# Designing a minibinder for a bacterial nucleotidyltransferase substrate binding protein

A glutamate sits among valine and isoleucine side chains on a helical face of the target, a bacterial nucleotidyltransferase substrate binding protein. A 69-residue minibinder lays two helices and a loop across this face.

Target sequence: MEYDLYRSAVIKEFEIILEQSGKLLKKILLPYFHSKKAVDRLVFKDIFRYAGQHGLLNIEEVERWLNYRDNRNITAHDYGFDLAEHTIPLIPLFIEDVNKLIMVINNESQG

Starting binder: SRERAEDDDDDDDDRDLDALTAEFEALAEALASSPNPRRASPLRRLVRLVMNALKKFRVLRREFGWPPQ

Predicted structure:
């Protein structure tokens, strides 16, 4: 069943990319906080909300990133009977959003 | 009405993925040329993860006709 392997790999990579995107953006937020400890406590959705508040992402981008996180929670909790139908259609738009995020992070890390 | 005619030729699946792949390849080259490789290295890793995901997504779309019927 090669289909199941490719589907599972894409879903796993979506989850890894999402986690890594949050980790990298969290590092960019450090100058806006009093300490590294305060930044380290931020949960995923707070990272993207603060990025929006500071103009790193627009409101529509923030809401899409929050939706990607919610979709990941669905795939983890619902025992998978619609996992591919929720996640796979999002992949092209998600990849576009990751491209934009990498450009934002690269621009901010120049300092 | 002008809205109804825009998406009739949206059957070329690889064209949208080719455009995304080209964008990430350009981004990988820009990051490889960065004067600060310590800052560029985590972003290059993320680009590689995305390109791996794109390759597998192509297989799902091309070989298995995703979404399956």
């Amino acid at each position: 069943m090669e289909y199941d392997l490719y589907r599972s790999a894409v879903i796993k990579e979506f989850e890894i990319i999402l986690e890594q995107s949050g980790k990298l953006l969290k590092k960019i937020l450090l100058p806006y906080f009093h300490s590294k400890k305060a930044v380290d406590r931020l949960v995923f959705k707070d990272i993207f909300r603060y990025a929006g508040q500071h103009g790193l992402l627009n409101i529509e981008e923030v809401e899409r990133w929050l939706n990607y996180r919610d979709n990941r929670n669905i795939t983890a909790h619902d025992y998978g009977f619609d996992l591919a139908e929720h996640t796979i259609p999002l992949i092209p738009l998600f990849i576009e959003d990751v491209n934009k995020l990498i450009m934002v992070i690269n621009n901010e890390s120049q300092g | 009405s002008r809205e109804r005619a825009e998406d009739d030729d949206d059957d070329d699946d690889d064209r949208d993925l080719d455009a995304l792949t080209a964008e990430f390849e350009a981004l990988a080259e820009a990051l490889a040329s960065s004067p600060n490789p310590r800052r560029a290295s985590p972003l290059r890793r993320l680009v590689r993860l995305v390109m791996n995901a794109l390759k597998k997504f192509r297989v799902l779309r091309r070989e298995f006709g995703w979404p399956p019927q």

The structures and effects on binding below are computed, at best reasonable guesses, and none has been measured. Every mutation is in the binder. Each design is made from and compared with the reference, the best design so far, and its mutations are kept only if it improves on that reference.

## Along the binder's second helix

Binder Ala53 touches that glutamate, target Glu13, and hydrogen-bonds to it through the backbone. What does Ala53Val do?

Result: The mutation is predicted to be neutral. Valine keeps the contact, loses the hydrogen bond and reaches nothing new, probably because it is still short.

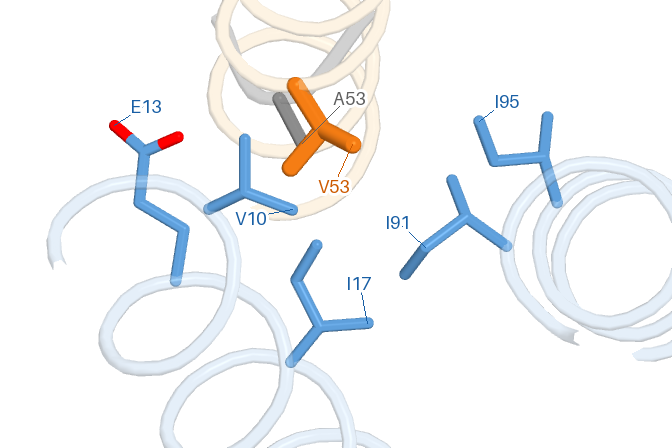
Ala53Val near target Val10, Glu13 and Ile95, with the old side chain gray, the new one orange and target residues blue. Dashes in these pictures mark polar contacts in a single prediction; some don't hold up in repeat predictions, and the text doesn't count them.

Leu49 lies against target Ile16 and Ile17, and Leu60 against target Tyr3, Tyr6, Arg7 and Val10. What follows from Leu49His with Leu60Glu?

Result: Predicted affinity decreases sharply, and the binder has no reliable placement. Both hydrophobic contacts become polar, so either mutation could be responsible.

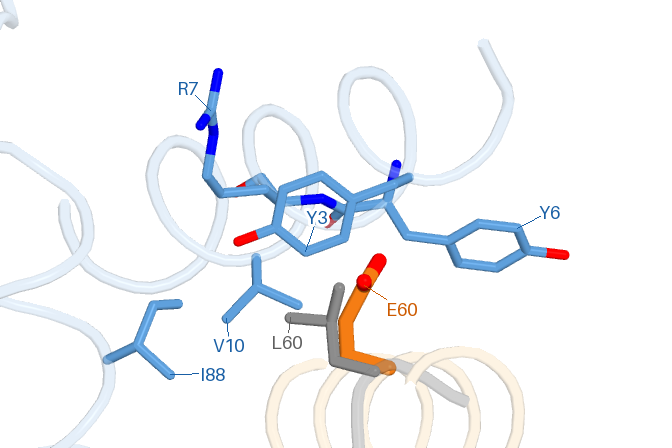
Leu60Glu, laid onto the reference pose, near target Tyr3, Tyr6 and Arg7.

Arg39 touches target Ser109 and hydrogen-bonds to the backbone of Ser109 and Gly111. How does Arg39Asn compare?

Result: Predicted affinity is about the same. Asparagine hydrogen-bonds to Ser109 and meets target Leu24, while binder Arg38 also reaches Ser109. This edge seems to accept different polar arrangements.

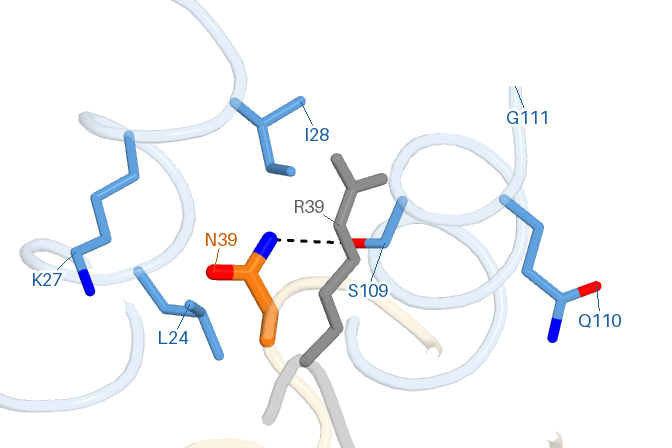
Arg39Asn near target Leu24, Ser109 and Gly111.

Leu49 covers target Ile16 and Ile17, while Ala53 meets only target Glu13. What happens with Leu49Arg and Ala53Leu together?

Result: Predicted affinity increases, and this design becomes the reference. Arg49 keeps both isoleucine contacts and adds a salt bridge to Glu13. Leu53 reaches target Val10, Glu13, Ile17, Ile91, Phe94 and Ile95, apparently filling a hollow that alanine and valine leave open. Both changes suit their surroundings, but their contributions cannot be separated.

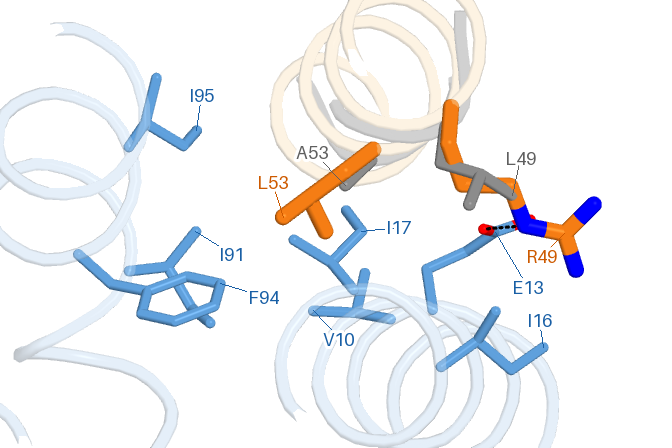
Ala53Leu and Leu49Arg near target Glu13, Ile16, Ile17 and Phe94.

## The hydrophobic stripe

Phe24, on the first helix, rests on target Ile95, Val98 and Asn99. Leu43, on the second, meets target Ile102, Ile105 and Asn106. What is the effect of Phe24Met with Leu43Asp?

Result: The predicted effect is strongly negative. Met24 loses Val98, Asp43 only grazes the target, and binder Glu23 loses its hydrogen bond to Asn99. A charge beside the isoleucines is plausibly costly, though methionine may share the blame.

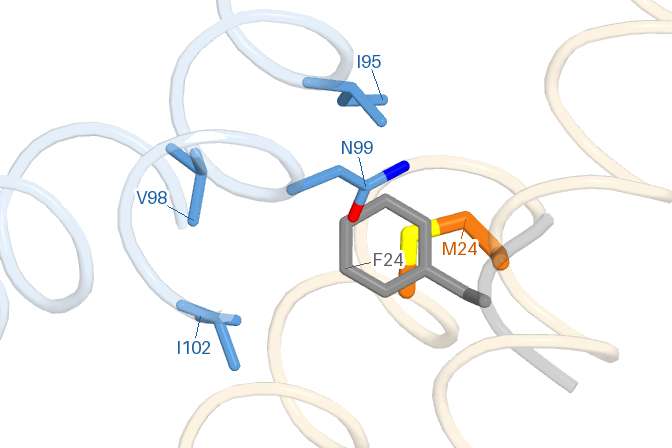
Phe24Met near target Ile95, Val98 and Asn99.

Arg49 pairs with target Glu13, and Leu53 occupies the hollow around target Ile17 and Phe94. What if Arg49Ile and Leu53Arg exchange their charged and hydrophobic roles?

Result: Predicted affinity is far lower, with no dependable model of the complex. The original salt bridge is removed, and arginine at 53 would probably bury its charge among hydrocarbons. Either could matter.

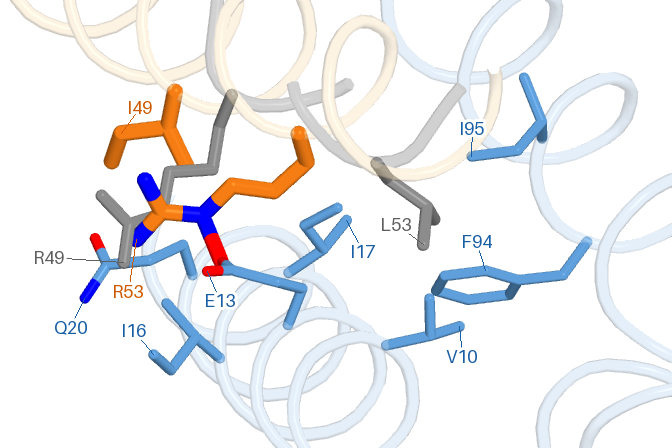
Leu53Arg and Arg49Ile near target Glu13, Ile17 and Phe94.

Arg49 spans target Glu13, Ile16 and Ile17, and Leu60 now touches target Tyr3, Tyr6, Arg7 and Ile88. How do Arg49Lys and Leu60Lys fare?

Result: The pair is predicted to be highly deleterious, and the binder's position becomes uncertain. Lysine preserves the charge at 49, making 60 the likelier cause. Charges of both signs there accompany large losses, although neither is tested alone.

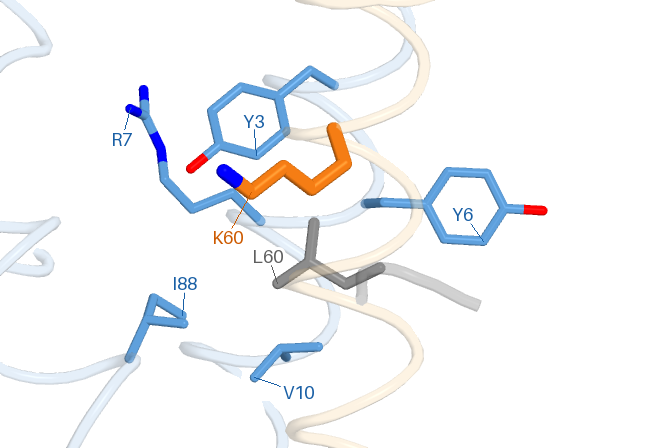
Leu60Lys, laid onto the reference pose, near target Tyr3, Arg7 and Ile88.

Val50 sits against target Ile17, Ile95 and Val98. What does the larger side chain of Val50Leu bring?

Result: Predicted affinity decreases. Leucine gives up Ile17 for target Asn99, while binder Leu20 and Phe24 lose contacts. The extra bulk may displace the first helix.

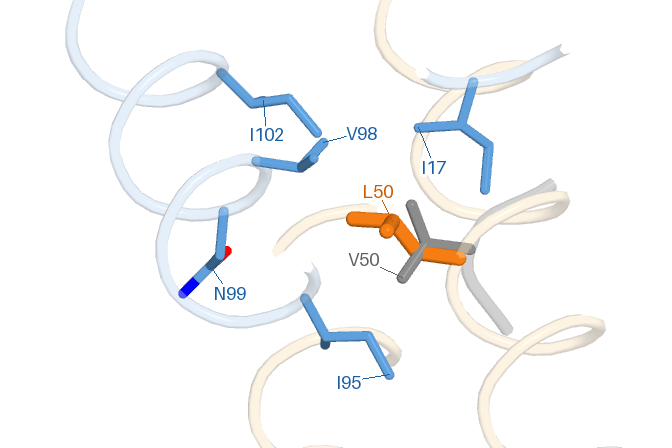
Val50Leu near target Ile17, Ile95, Val98 and Asn99.

Leu43 contacts target Ile102, Ile105 and Asn106. What does the smaller side chain of Leu43Val do?

Result: The predicted effect is negative. Valine only brushes these residues and target Leu24, and several first-helix contacts disappear. Hydrophobic character alone seems insufficient without leucine's reach.

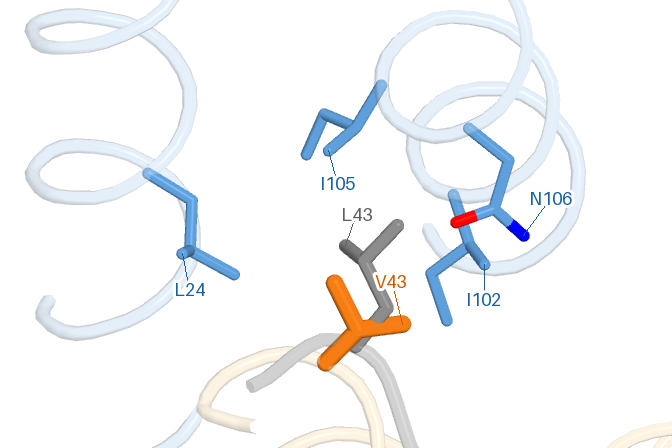
Leu43Val near target Ile102, Ile105 and Asn106.

## The ends and flank of the interface

Phe64, at the end of the second helix, covers target Glu2, Tyr3 and Tyr6. What comes of Phe64Gln?

Result: Predicted affinity falls steeply, and no trustworthy binding arrangement emerges. This single mutation suggests that the ring against the tyrosines is an anchor that a flexible amide cannot replace.

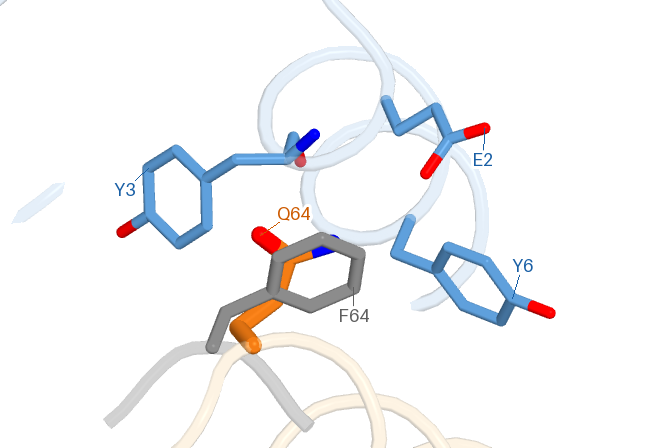
Phe64Gln, laid onto the reference pose, near target Glu2, Tyr3 and Tyr6.

At the opposite end, Leu31 leans on target Asn106. How does Leu31Thr change things?

Result: Predicted affinity is much lower. Threonine makes no lasting target contact, and binder Phe24 and Leu27 lose contacts too. The loss is large for so small a contact, so leucine may also support the binder's fold, as it favors a helix more than threonine does.

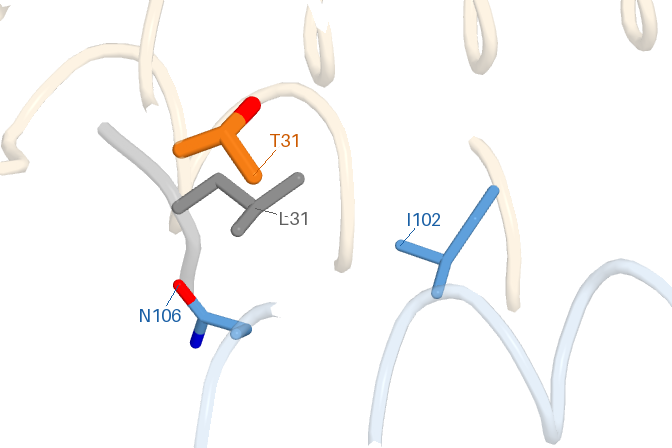
Leu31Thr near target Ile102 and Asn106.

Leu60 lies among target Tyr3, Tyr6, Arg7 and Ile88. What is the outcome of Leu60Phe?

Result: The mutation is predicted to be beneficial and joins Arg49 and Leu53 in the new reference. Phenylalanine keeps those neighbors and adds target Val10, although binder Phe57 loses Ile88. A broad, uncharged ring probably fills this tyrosine-lined patch better, which also fits the designs with glutamate and lysine here.

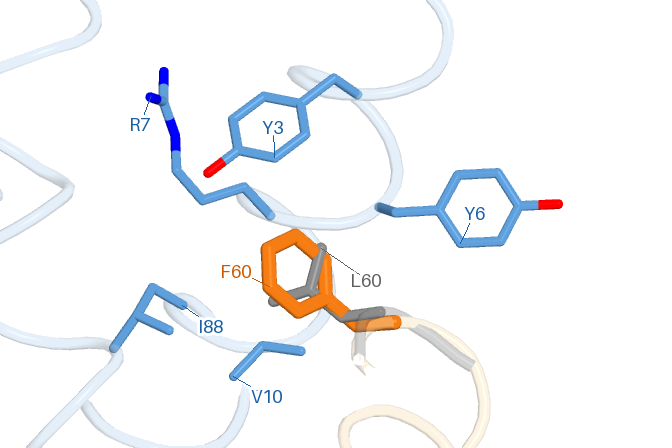
Leu60Phe near target Tyr3, Tyr6, Val10 and Ile88.

Leu54 touches only target Ile95. What happens when Leu54Tyr puts a ring here?

Result: Predicted affinity decreases greatly. Tyrosine still touches only Ile95, while binder Leu20, Glu23 and Phe24 lose interactions with target Glu96, Asn99 and Val98, respectively. The ring may crowd the first helix out of position.

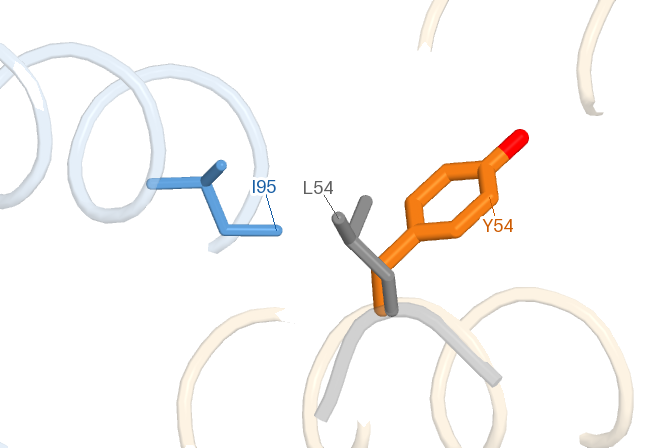
Leu54Tyr beside target Ile95.

## The first helix and the polar border

Phe24 meets target Ile95, Val98 and Asn99. Lys56 touches target Ala9 and forms a salt bridge with target Glu13. What do Phe24His and Lys56Glu do together?

Result: The predicted effect is negative. His24 hydrogen-bonds to Asn99 but leaves Ile95 and Val98. Glu56 touches only target Val10 and brings a like charge near Glu13. Lost hydrophobic contact and the lost salt bridge are both plausible causes.

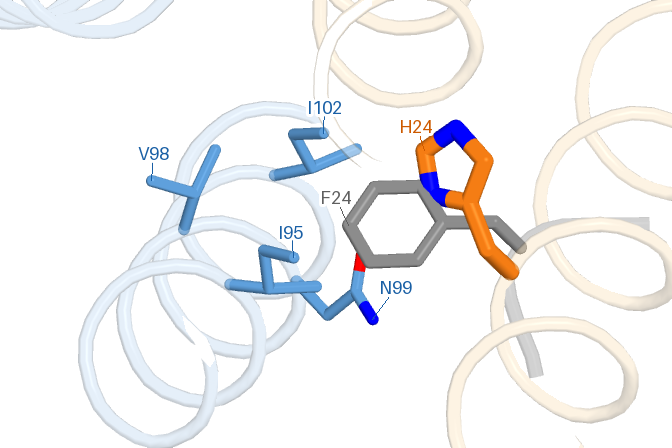
Phe24His near target Ile95, Val98 and Asn99.

Lys56 pairs with target Glu13, whereas Pro67, in the terminal loop, has no persistent target contact. How does Lys56Arg with Pro67Arg compare?

Result: This design is predicted to be strongly deleterious. Arg56 touches target Ala9 but forms no salt bridge despite its charge, and Arg67 finds no stable partner. Losing proline might also loosen the loop, so the cause remains open.

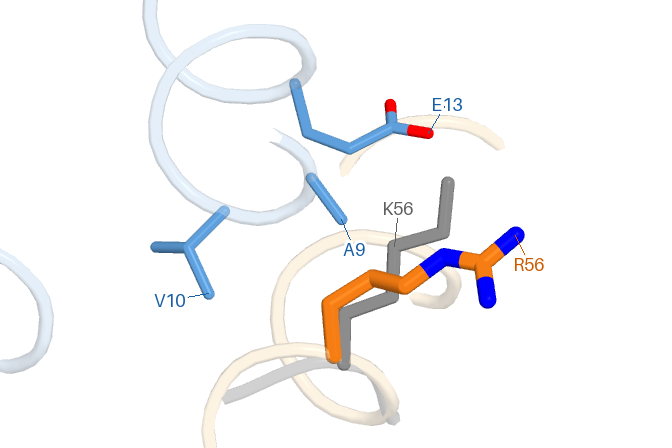
Lys56Arg near target Ala9, Val10 and Glu13.

Leu20 rests on target Pro92, Ile95 and Glu96, and Leu43 on target Ile102, Ile105 and Asn106. What follows from Leu20Tyr with Leu43His?

Result: Predicted affinity drops substantially. Tyr20 loses Pro92, and His43 keeps Ile105 but exchanges Ile102 and Asn106 for target Leu24. Either ring may fit less well than leucine.

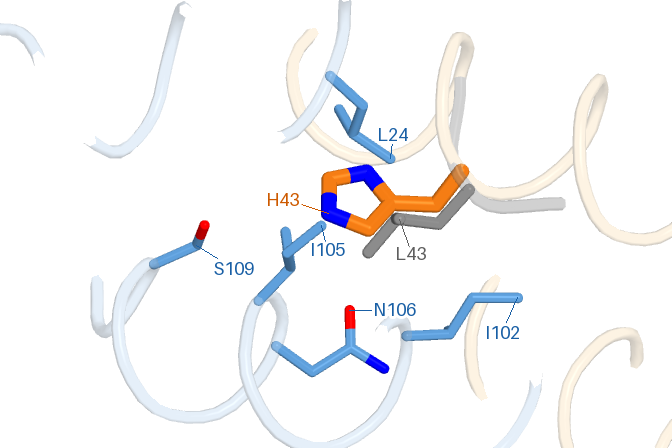
Leu43His near target Leu24, Ile102, Ile105 and Asn106.

Leu20 meets target Pro92, Ile95 and Glu96, while Glu63 touches target Tyr6. What if Leu20Tyr is paired with Glu63Asp?

Result: The predicted effect is strongly negative. Tyr20 again loses Pro92, and the shorter Asp63 scarcely reaches Tyr6. Tyrosine is common to this design and the previous one, which casts suspicion on it without isolating its effect.

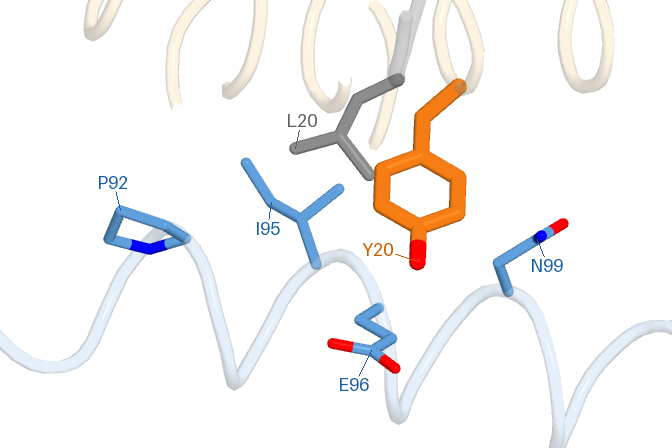
Leu20Tyr near target Pro92, Ile95 and Glu96.

Asp16 makes only glancing contact with target Pro92. What does the charge reversal Asp16Arg do?

Result: Predicted affinity is essentially unchanged, so the reference stands. Arginine settles against Pro92 and forms a salt bridge with target Glu96, but binder Phe24, Leu31 and Phe57 lose contacts. Those losses may offset the gain, or a bridge at the rim may be worth little in water.

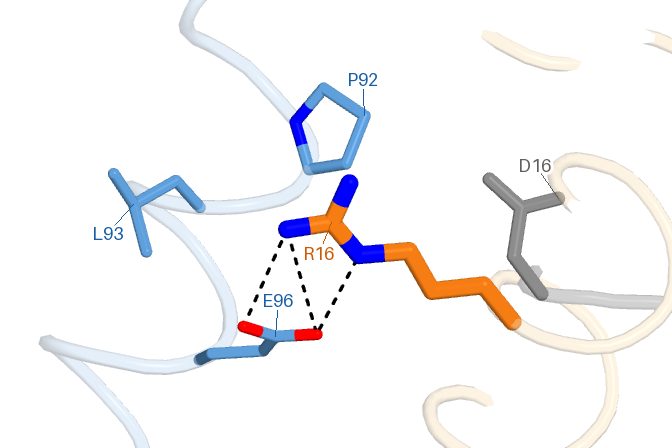
Asp16Arg near target Pro92, Leu93 and Glu96.

## The whole interface

The best design carries Leu49Arg, Ala53Leu and Leu60Phe. Its predicted affinity is far higher than that of the starting binder, and its interface is modelled with confidence.

Final binder: SRERAEDDDDDDDDRDLDALTAEFEALAEALASSPNPRRASPLRRLVRRVMNLLKKFRVFRREFGWPPQ

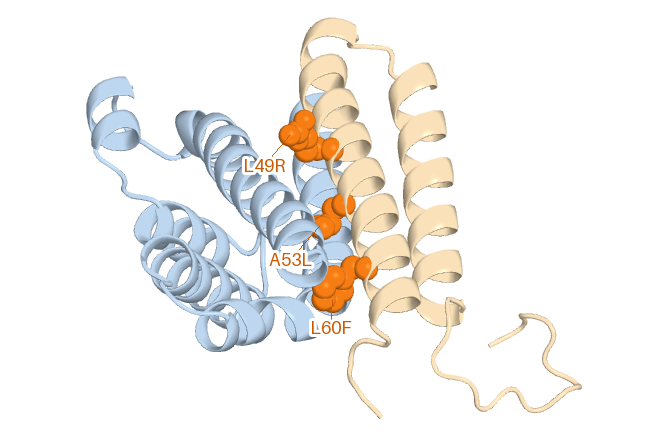
The final complex, with the target pale blue, the binder pale orange and the side chains that differ from the start as orange spheres.

The predictions favor hydrophobic side chains matched in size to the target's surface. In the center, that means binder Leu53 in the hollow by target Ile17, Ile91 and Phe94, with a compact Val50 and with Leu54 beside target Ile95. At one end, target Tyr3 and Tyr6 are best served by the rings of binder Phe60 and Phe64. At the other, binder Leu43 and Leu31 have the length to reach the patch around target Ile102 and Asn106. Binder Leu20 and Phe24 appear worth keeping, though they are changed only alongside other residues.

Around target Glu13, the predictions favor positive charges from binder Arg49 and Lys56, flanking the hydrophobic residue at 53. Binder positions 16 and 39 seem more tolerant, and a new salt bridge from 16 brings no predicted gain.

The predictions disfavor extra bulk at binder positions 50 and 54, shorter side chains at 31 and 43, and glutamine in place of the ring at 64. On the less certain evidence of paired mutations, they also argue against tyrosine at 20 and against charges at 43, 53 and 60.